The target is ClpS, the bacterial ATP-dependent Clp protease adapter protein.

Target sequence: MKPIIQATNENDDSDEDGSQGGLGTITRDKQELKEPKMYKVLLLNDDYTTMDFVVAVLESIFQKSPSDATRIMLEVHQKGSGLCGVYPKEIAEAKVTAVEFRAQEEDFPLKCIMEEV

Starting nanobody, numbered sequentially along the chain: QVQLVESGGGLVQAGDSLTLSCAASGRITSNFEIGWFRQHPGKEREFVASISLRYGATYYADSVKGRFTISRDDVKNMVYLQMNSLKPEDTAVYYCAAGRGLLRARPEELYKYWGQGTQVTVSS

This is the structural model for those sequences.
Amino acid sequence: MKPIIQATNENDDSDEDGSQGGLGTITRDKQELKEPKMYKVLLLNDDYTTMDFVVAVLESIFQKSPSDATRIMLEVHQKGSGLCGVYPKEIAEAKVTAVEFRAQEEDFPLKCIMEEV
Amino acid sequence: QVQLVESGGGLVQAGDSLTLSCAASGRITSNFEIGWFRQHPGKEREFVASISLRYGATYYADSVKGRFTISRDDVKNMVYLQMNSLKPEDTAVYYCAAGRGLLRARPEELYKYWGQGTQVTVSS
């Protein structure tokens, strides 16, 4: 029946039309105000991906400075994984997908995962 | 073109130390990694250690960790393998190799340039 039309006042939604206050009873769900869940995005070590490719991914997809990209790449190399950033779910998913696409283009097995904070 | 020349091999006794050198010349670029491999009689070559020329990152096979140290001299274009606490099972031909710097593993097929090898013999 409906798309939710945003917020705030109330519009209690659902199913039908106009009211004395100018709101219909169908128009919208009352949106619960919560902070969005946040996700860590991590790169994982592997046997074939080049160091240069990891630095390039961190700079282009995660917008890291050259020095930060190098530091995170060395963390992946030394510790097995490296934190690329923390994002809301939809953005974290887009970052993971972008890494997977770039890795496939170059035939690298680089893995990128997300996990809830 | 990259050319690699190993030196410093020889006969030593168990427990001794020895330093191998790899002189690199030609069109070495900073995105190269220099590695050491070794080949025991009748066996395939195995990875020993590597160092990234751009990032200075090092990696060691488990069998040599804590005993061997790889280092470089950028001015001389030299890479060194310091081998301490040598054992008879370290007896092998040691090869210097150059290839692209990888995140972790050093598969030999990714090293494009190879030296001629230097013999290390460790007597008991």

Every structure and effect on binding here is a computed prediction, and none has been measured.

Say we engineer Y55->R into the binder's CDR2. Gain, loss, or no real change in binding?

Result: A large predicted loss. The binder's Y55 rests against target M51, V55, T70 and M73 and hydrogen bonds to D52. With arginine, no reliable binding pose emerges. A flexible, charged side chain is probably a poor substitute for a ring on this mostly nonpolar patch.

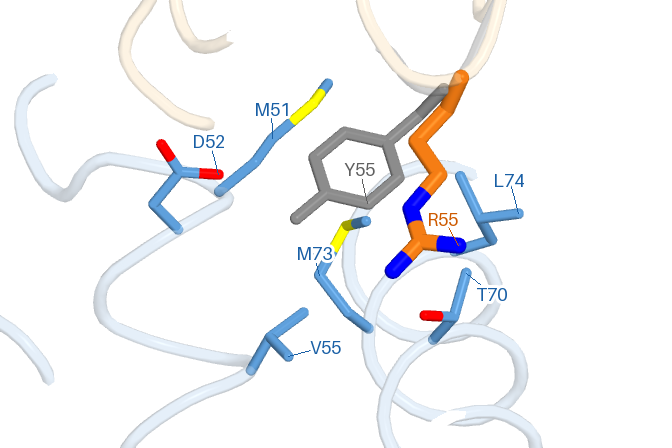
Y55->R laid onto the template's pose near target M51, D52, V55 and M73, with the old side chain gray, the new one orange and target residues blue. In every panel, a dashed line is a polar contact in that particular model; only those that persist from model to model count as bonds in the text.

Does the L103->N variant, edited in CDR3, bind less or more avidly than the template, our best design so far?

Result: Less avidly, the prediction says. The binder's L103 nestles among target N45, T49, V54, M73 and V76, while its backbone hydrogen bonds to T49 and H77. Asparagine is similar in size but polar, which likely suits this greasy pocket badly, and the pose becomes uncertain.

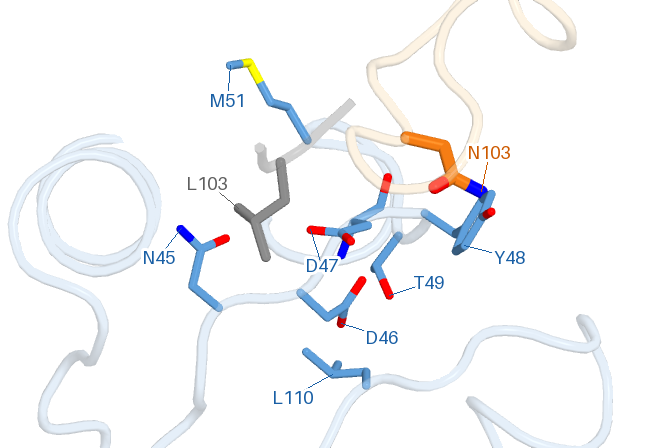
L103->N laid onto the template's pose near target N45, T49 and M51.

How would you describe the impact of Y55->S on binding?

Result: Strongly negative, as modelled. The variant has no dependable pose. Serine keeps a hydroxyl, but is presumably too short to cover target M51, V55 and M73 or to reach D52 as tyrosine does.

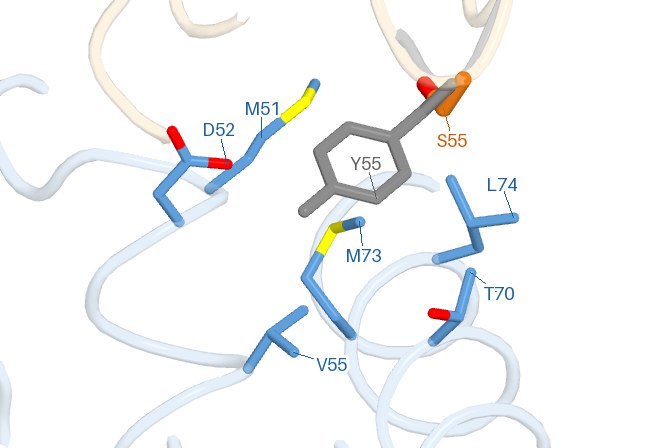
Y55->S laid onto the template's pose near target M51, D52, V55 and M73.

Suppose we put R54->Y into CDR2. Gain, loss, or no real change?

Result: A predicted loss. The binder's R54 forms a salt bridge with target D52, which neutral tyrosine cannot do, and the variant cannot be placed with confidence. The charge pair may help steady this template.

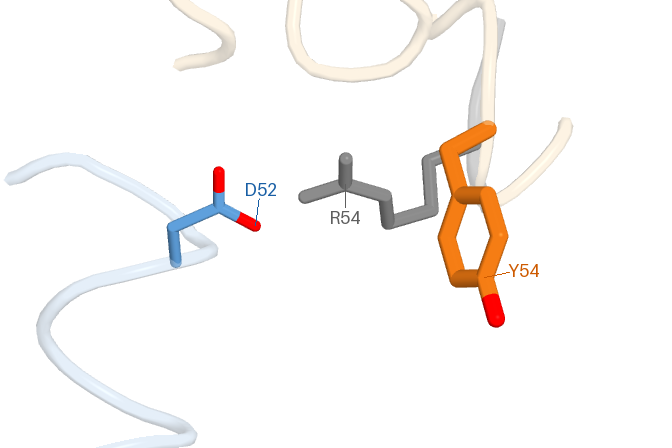
R54->Y beside target D52.

Does a variant with both L102->Y and A105->G in CDR3 bind less or more avidly than the template?

Result: More avidly, by prediction. The binder's L102 touches only target T50, whereas tyrosine also reaches Y48. G105 just grazes target D47, where alanine had no steady contact. Elsewhere, binder Y59 meets target H77 and binder E109 hydrogen bonds to Y48, though L103 loses its packing on T49.

The broader ring and a more flexible loop could both help, but their contributions cannot be separated. Both edits enter the template.

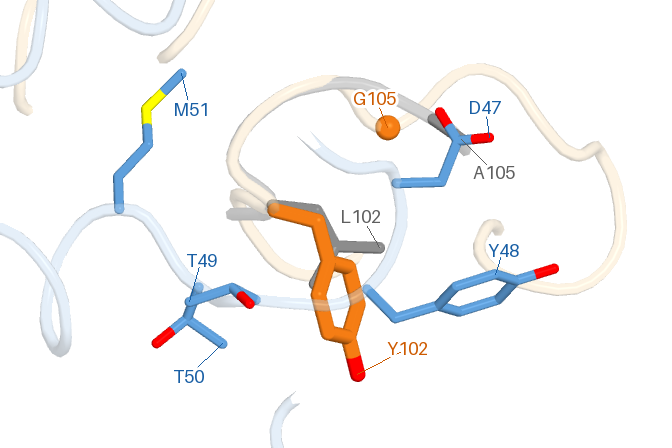
L102->Y and A105->G near target D47, Y48 and T50.

What impact would you expect from Y55->D?

Result: Strongly negative, most likely. Again no trustworthy pose is found. Aspartate removes the ring from the target's nonpolar patch and would bring a negative charge near target D52. With arginine, serine and aspartate all faring poorly, the common problem seems to be the missing tyrosine.

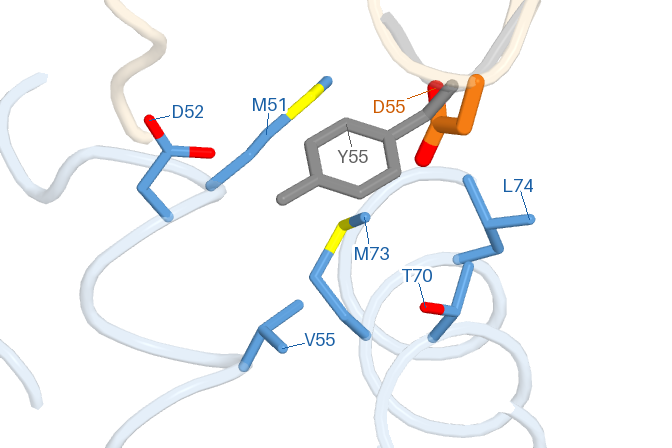
Y55->D laid onto the template's pose near target M51, D52, V55 and M73.

Say we introduce T58->I in CDR2. Gain, loss, or no real change?

Result: No real change is predicted. This position hydrogen bonds to target H77 through its backbone, which isoleucine does equally well, probably explaining the tolerance. Binder A57 picks up a contact with target M51, without clear benefit. The template keeps T58.

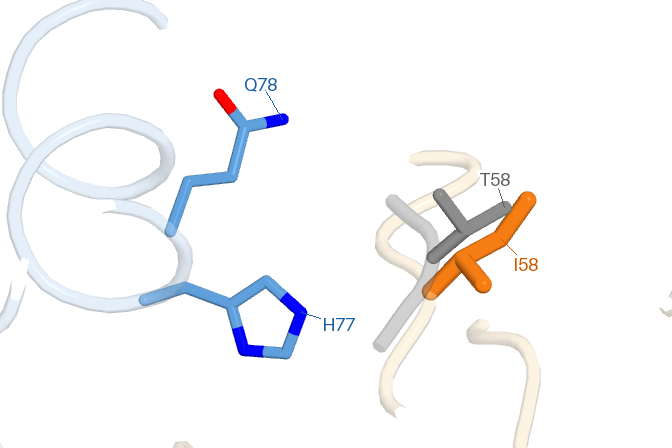
T58->I beside target H77 and Q78.

Will the L110->S variant, edited in CDR3, bind less or more avidly than the template?

Result: Less avidly, as computed. The binder's L110 leans on target Y48, while the small, polar serine makes no lasting contact. Binder A57 and Y59 also let go of target H77, and binder P107 of D47. Covering Y48 may therefore help seat the wider interface.

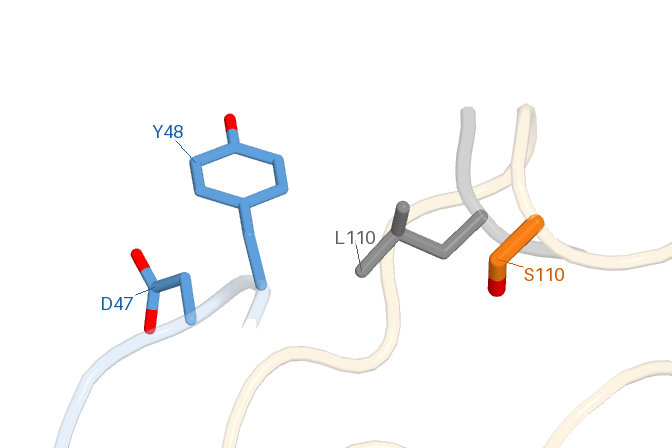
L110->S near target D47 and Y48.

How would you describe the impact of L103->R?

Result: Strongly negative, in the prediction. Leucine fills the pocket lined by target V54, M73 and V76, and with arginine there is no convincing pose. Burying a long, charged side chain there is probably too costly.

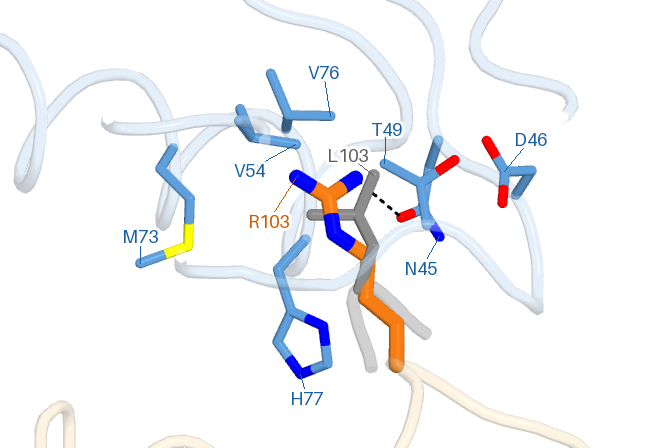
L103->R among target N45, V54, M73, V76 and H77.

Suppose we combine F32->Y in CDR1 with R100->E in CDR3. Gain, loss, or no real change?

Result: A predicted loss. Neither residue at binder position 32 steadily touches the target. E100 sits against target T50, which arginine only brushes, and binder L103 regains its packing on T49. However, binder P107 loses target D47 and binder E109 loses its hydrogen bond to Y48. An extra acid may be unwelcome near target D52, though either edit could be responsible.

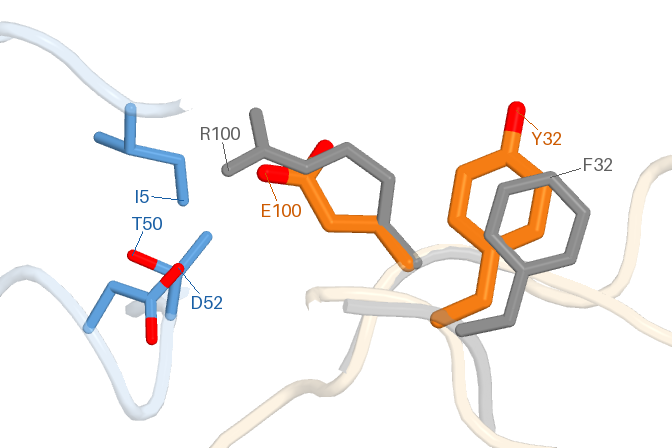
F32->Y and R100->E with target I5, T50 and D52.

Does R100->D alone make the binder less or more avid than the template?

Result: Less avid, by prediction. Arginine's light touch on target T50 disappears, which hardly explains the drop. Charge is a plausible cause, since the edit turns a positive residue negative near a target surface carrying D46, D47 and D52.

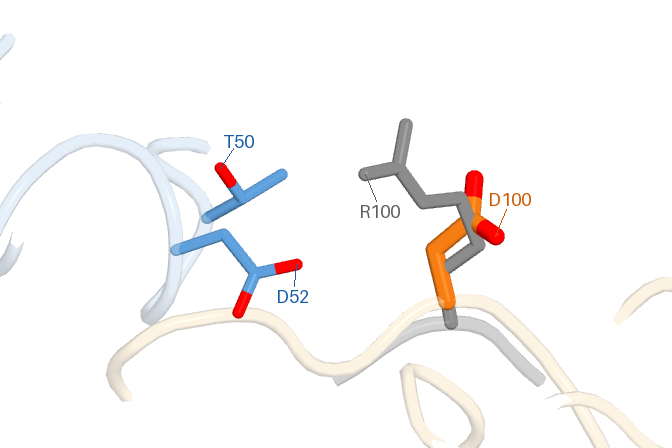
R100->D near target T50 and D52.

What is the impact of P107->I, in CDR3, on binding?

Result: Strongly positive, as modelled. Proline contacts target D47, and isoleucine reaches both D47 and Y48. Binder R106 gains a salt bridge to D47, while binder A57 settles against target M51 and L103 against T49. Binder E109 gives up its hydrogen bond to Y48.

The branched side chain probably covers the target's ring better, and removing proline may let the loop settle more favorably. I107 joins the template.

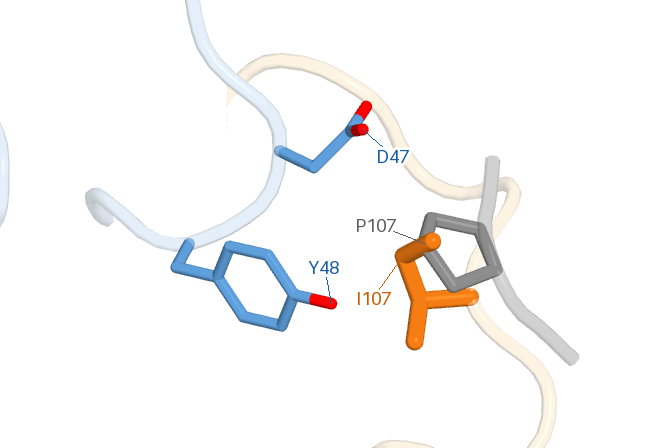
P107->I beside target D47 and Y48.

Say we make R54->Y on this updated template. Gain, loss, or no real change?

Result: No real change is predicted. The salt bridge to target D52 is gone and tyrosine finds no steady partner. The same edit hurt earlier, so the remodelled CDR3 may now make that bridge dispensable. R54 stays.

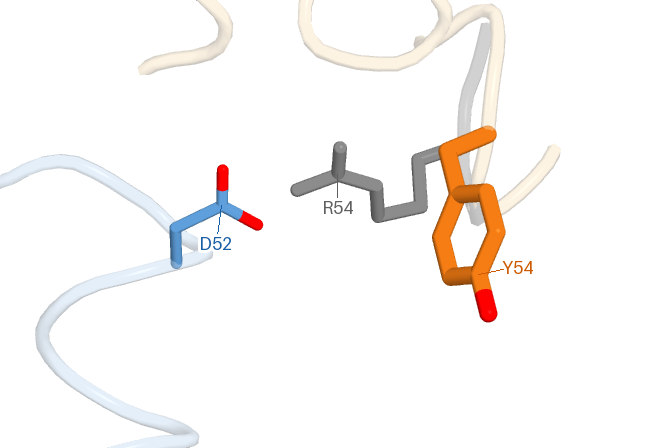
R54->Y in the updated template, beside target D52.

Does a variant with R100->E and Y102->K bind less or more avidly than the template?

Result: Less avidly, the prediction says. The binder's Y102 spans target Y48, T49 and T50, but lysine retains only Y48. E100 rests on T50, replacing arginine's faint contacts with target T50 and F108. Binder A57 loses target M51, and binder R104 loses D46. Both the missing ring and the added acid are plausible causes, and this pair cannot tell them apart.

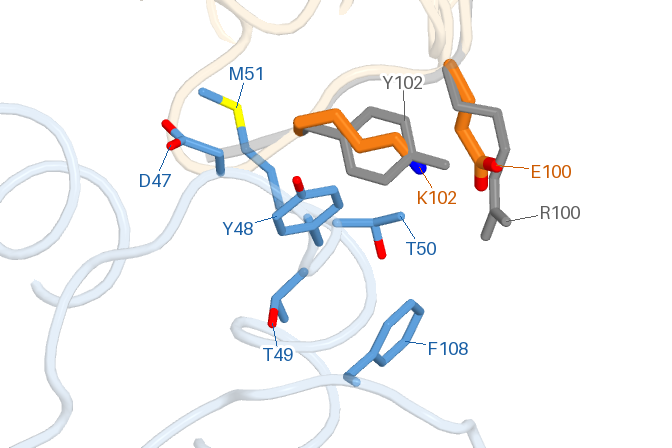
R100->E and Y102->K near target Y48, T49, T50 and F108.

How would you describe the impact of L103->Y?

Result: Strongly negative, most likely. Tyrosine is modelled outside leucine's pocket, just skimming target D47 and T50, and the backbone hydrogen bonds to T49 and H77 vanish. Binder Y102 also loses target T49, and binder R104 loses D46. The ring seems too bulky, suggesting that the pocket selects for shape as well as nonpolar character.

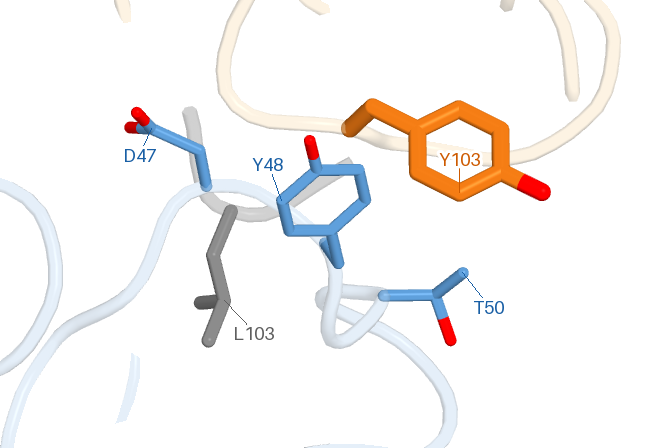
L103->Y near target D47, Y48 and T50, with the old binder laid onto the new pose.

Suppose we engineer G101->L into CDR3. Gain, loss, or no real change?

Result: A large predicted loss. Leucine keeps glycine's backbone hydrogen bond to target M51 and even adds packing against it. Yet binder A57 loses M51 and binder Y102 loses target T49. A side chain here probably crowds the interface or strains a turn that glycine makes easily.

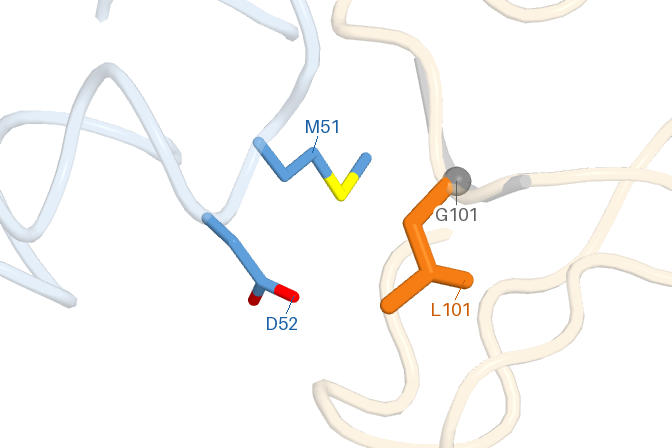
G101->L beside target M51 and D52.

Will the E33->A variant, edited in CDR1, bind less or more avidly than the template?

Result: More avidly, as computed. Neither glutamate nor alanine steadily contacts the target, though binder R100 now rests more firmly on target T50. Direct contacts explain little here. Removing a negative charge may suit the acidic target surface or free R100 to shift. A33 is kept.

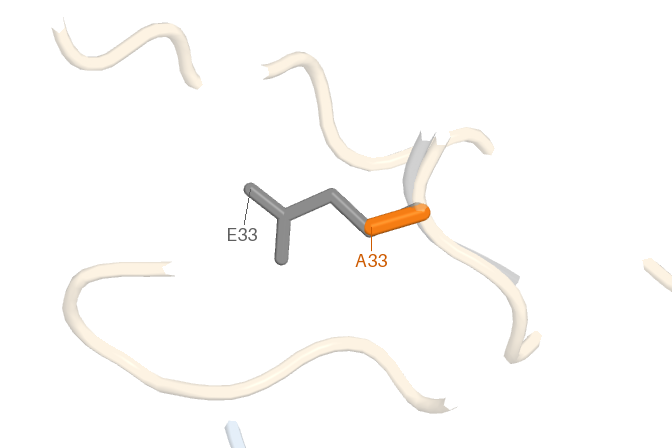
E33->A, with no target residue close enough to be drawn.

The best design overall carries E33->A, L102->Y, A105->G and P107->I, and is predicted to bind far better than the starting nanobody, with a confidently modelled interface.

Final sequence: QVQLVESGGGLVQAGDSLTLSCAASGRITSNFAIGWFRQHPGKEREFVASISLRYGATYYADSVKGRFTISRDDVKNMVYLQMNSLKPEDTAVYYCAAGRGYLRGRIEELYKYWGQGTQVTVSS

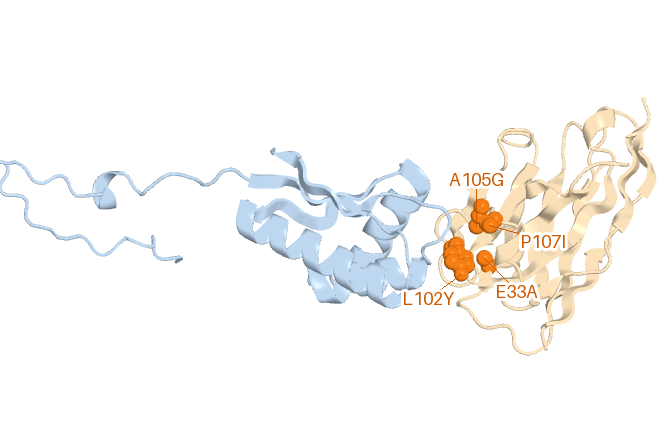
The whole final complex, with the target pale blue, the binder pale orange and side chains that differ from the start as orange spheres.

For ClpS, the predictions favor two anchors on the binder. One is leucine at 103, filling the pocket of target V54, M73 and V76 while its backbone bonds to T49 and H77. The other is tyrosine at 55, covering target M51, V55, T70 and M73 and hydrogen bonding to D52. Glycine at binder position 101 appears to give the close approach to M51 the room it needs.

Around target Y48, the predictions favor substantial nonpolar or aromatic side chains: isoleucine at binder position 107, leucine at 110 and tyrosine at 102, the last introduced only together with G105. Binder R104 and R106 pair with target D47, while R54's bridge to D52 matters less in the later template. Binder position 58 works through its backbone and tolerates isoleucine.

The modelled outcomes argue against small polar or charged replacements at either anchor, an aromatic ring at 103, bulk at 101 and serine at 110. They also discourage acidic side chains at binder positions 33 and 100, even where these have little or no contact with the target.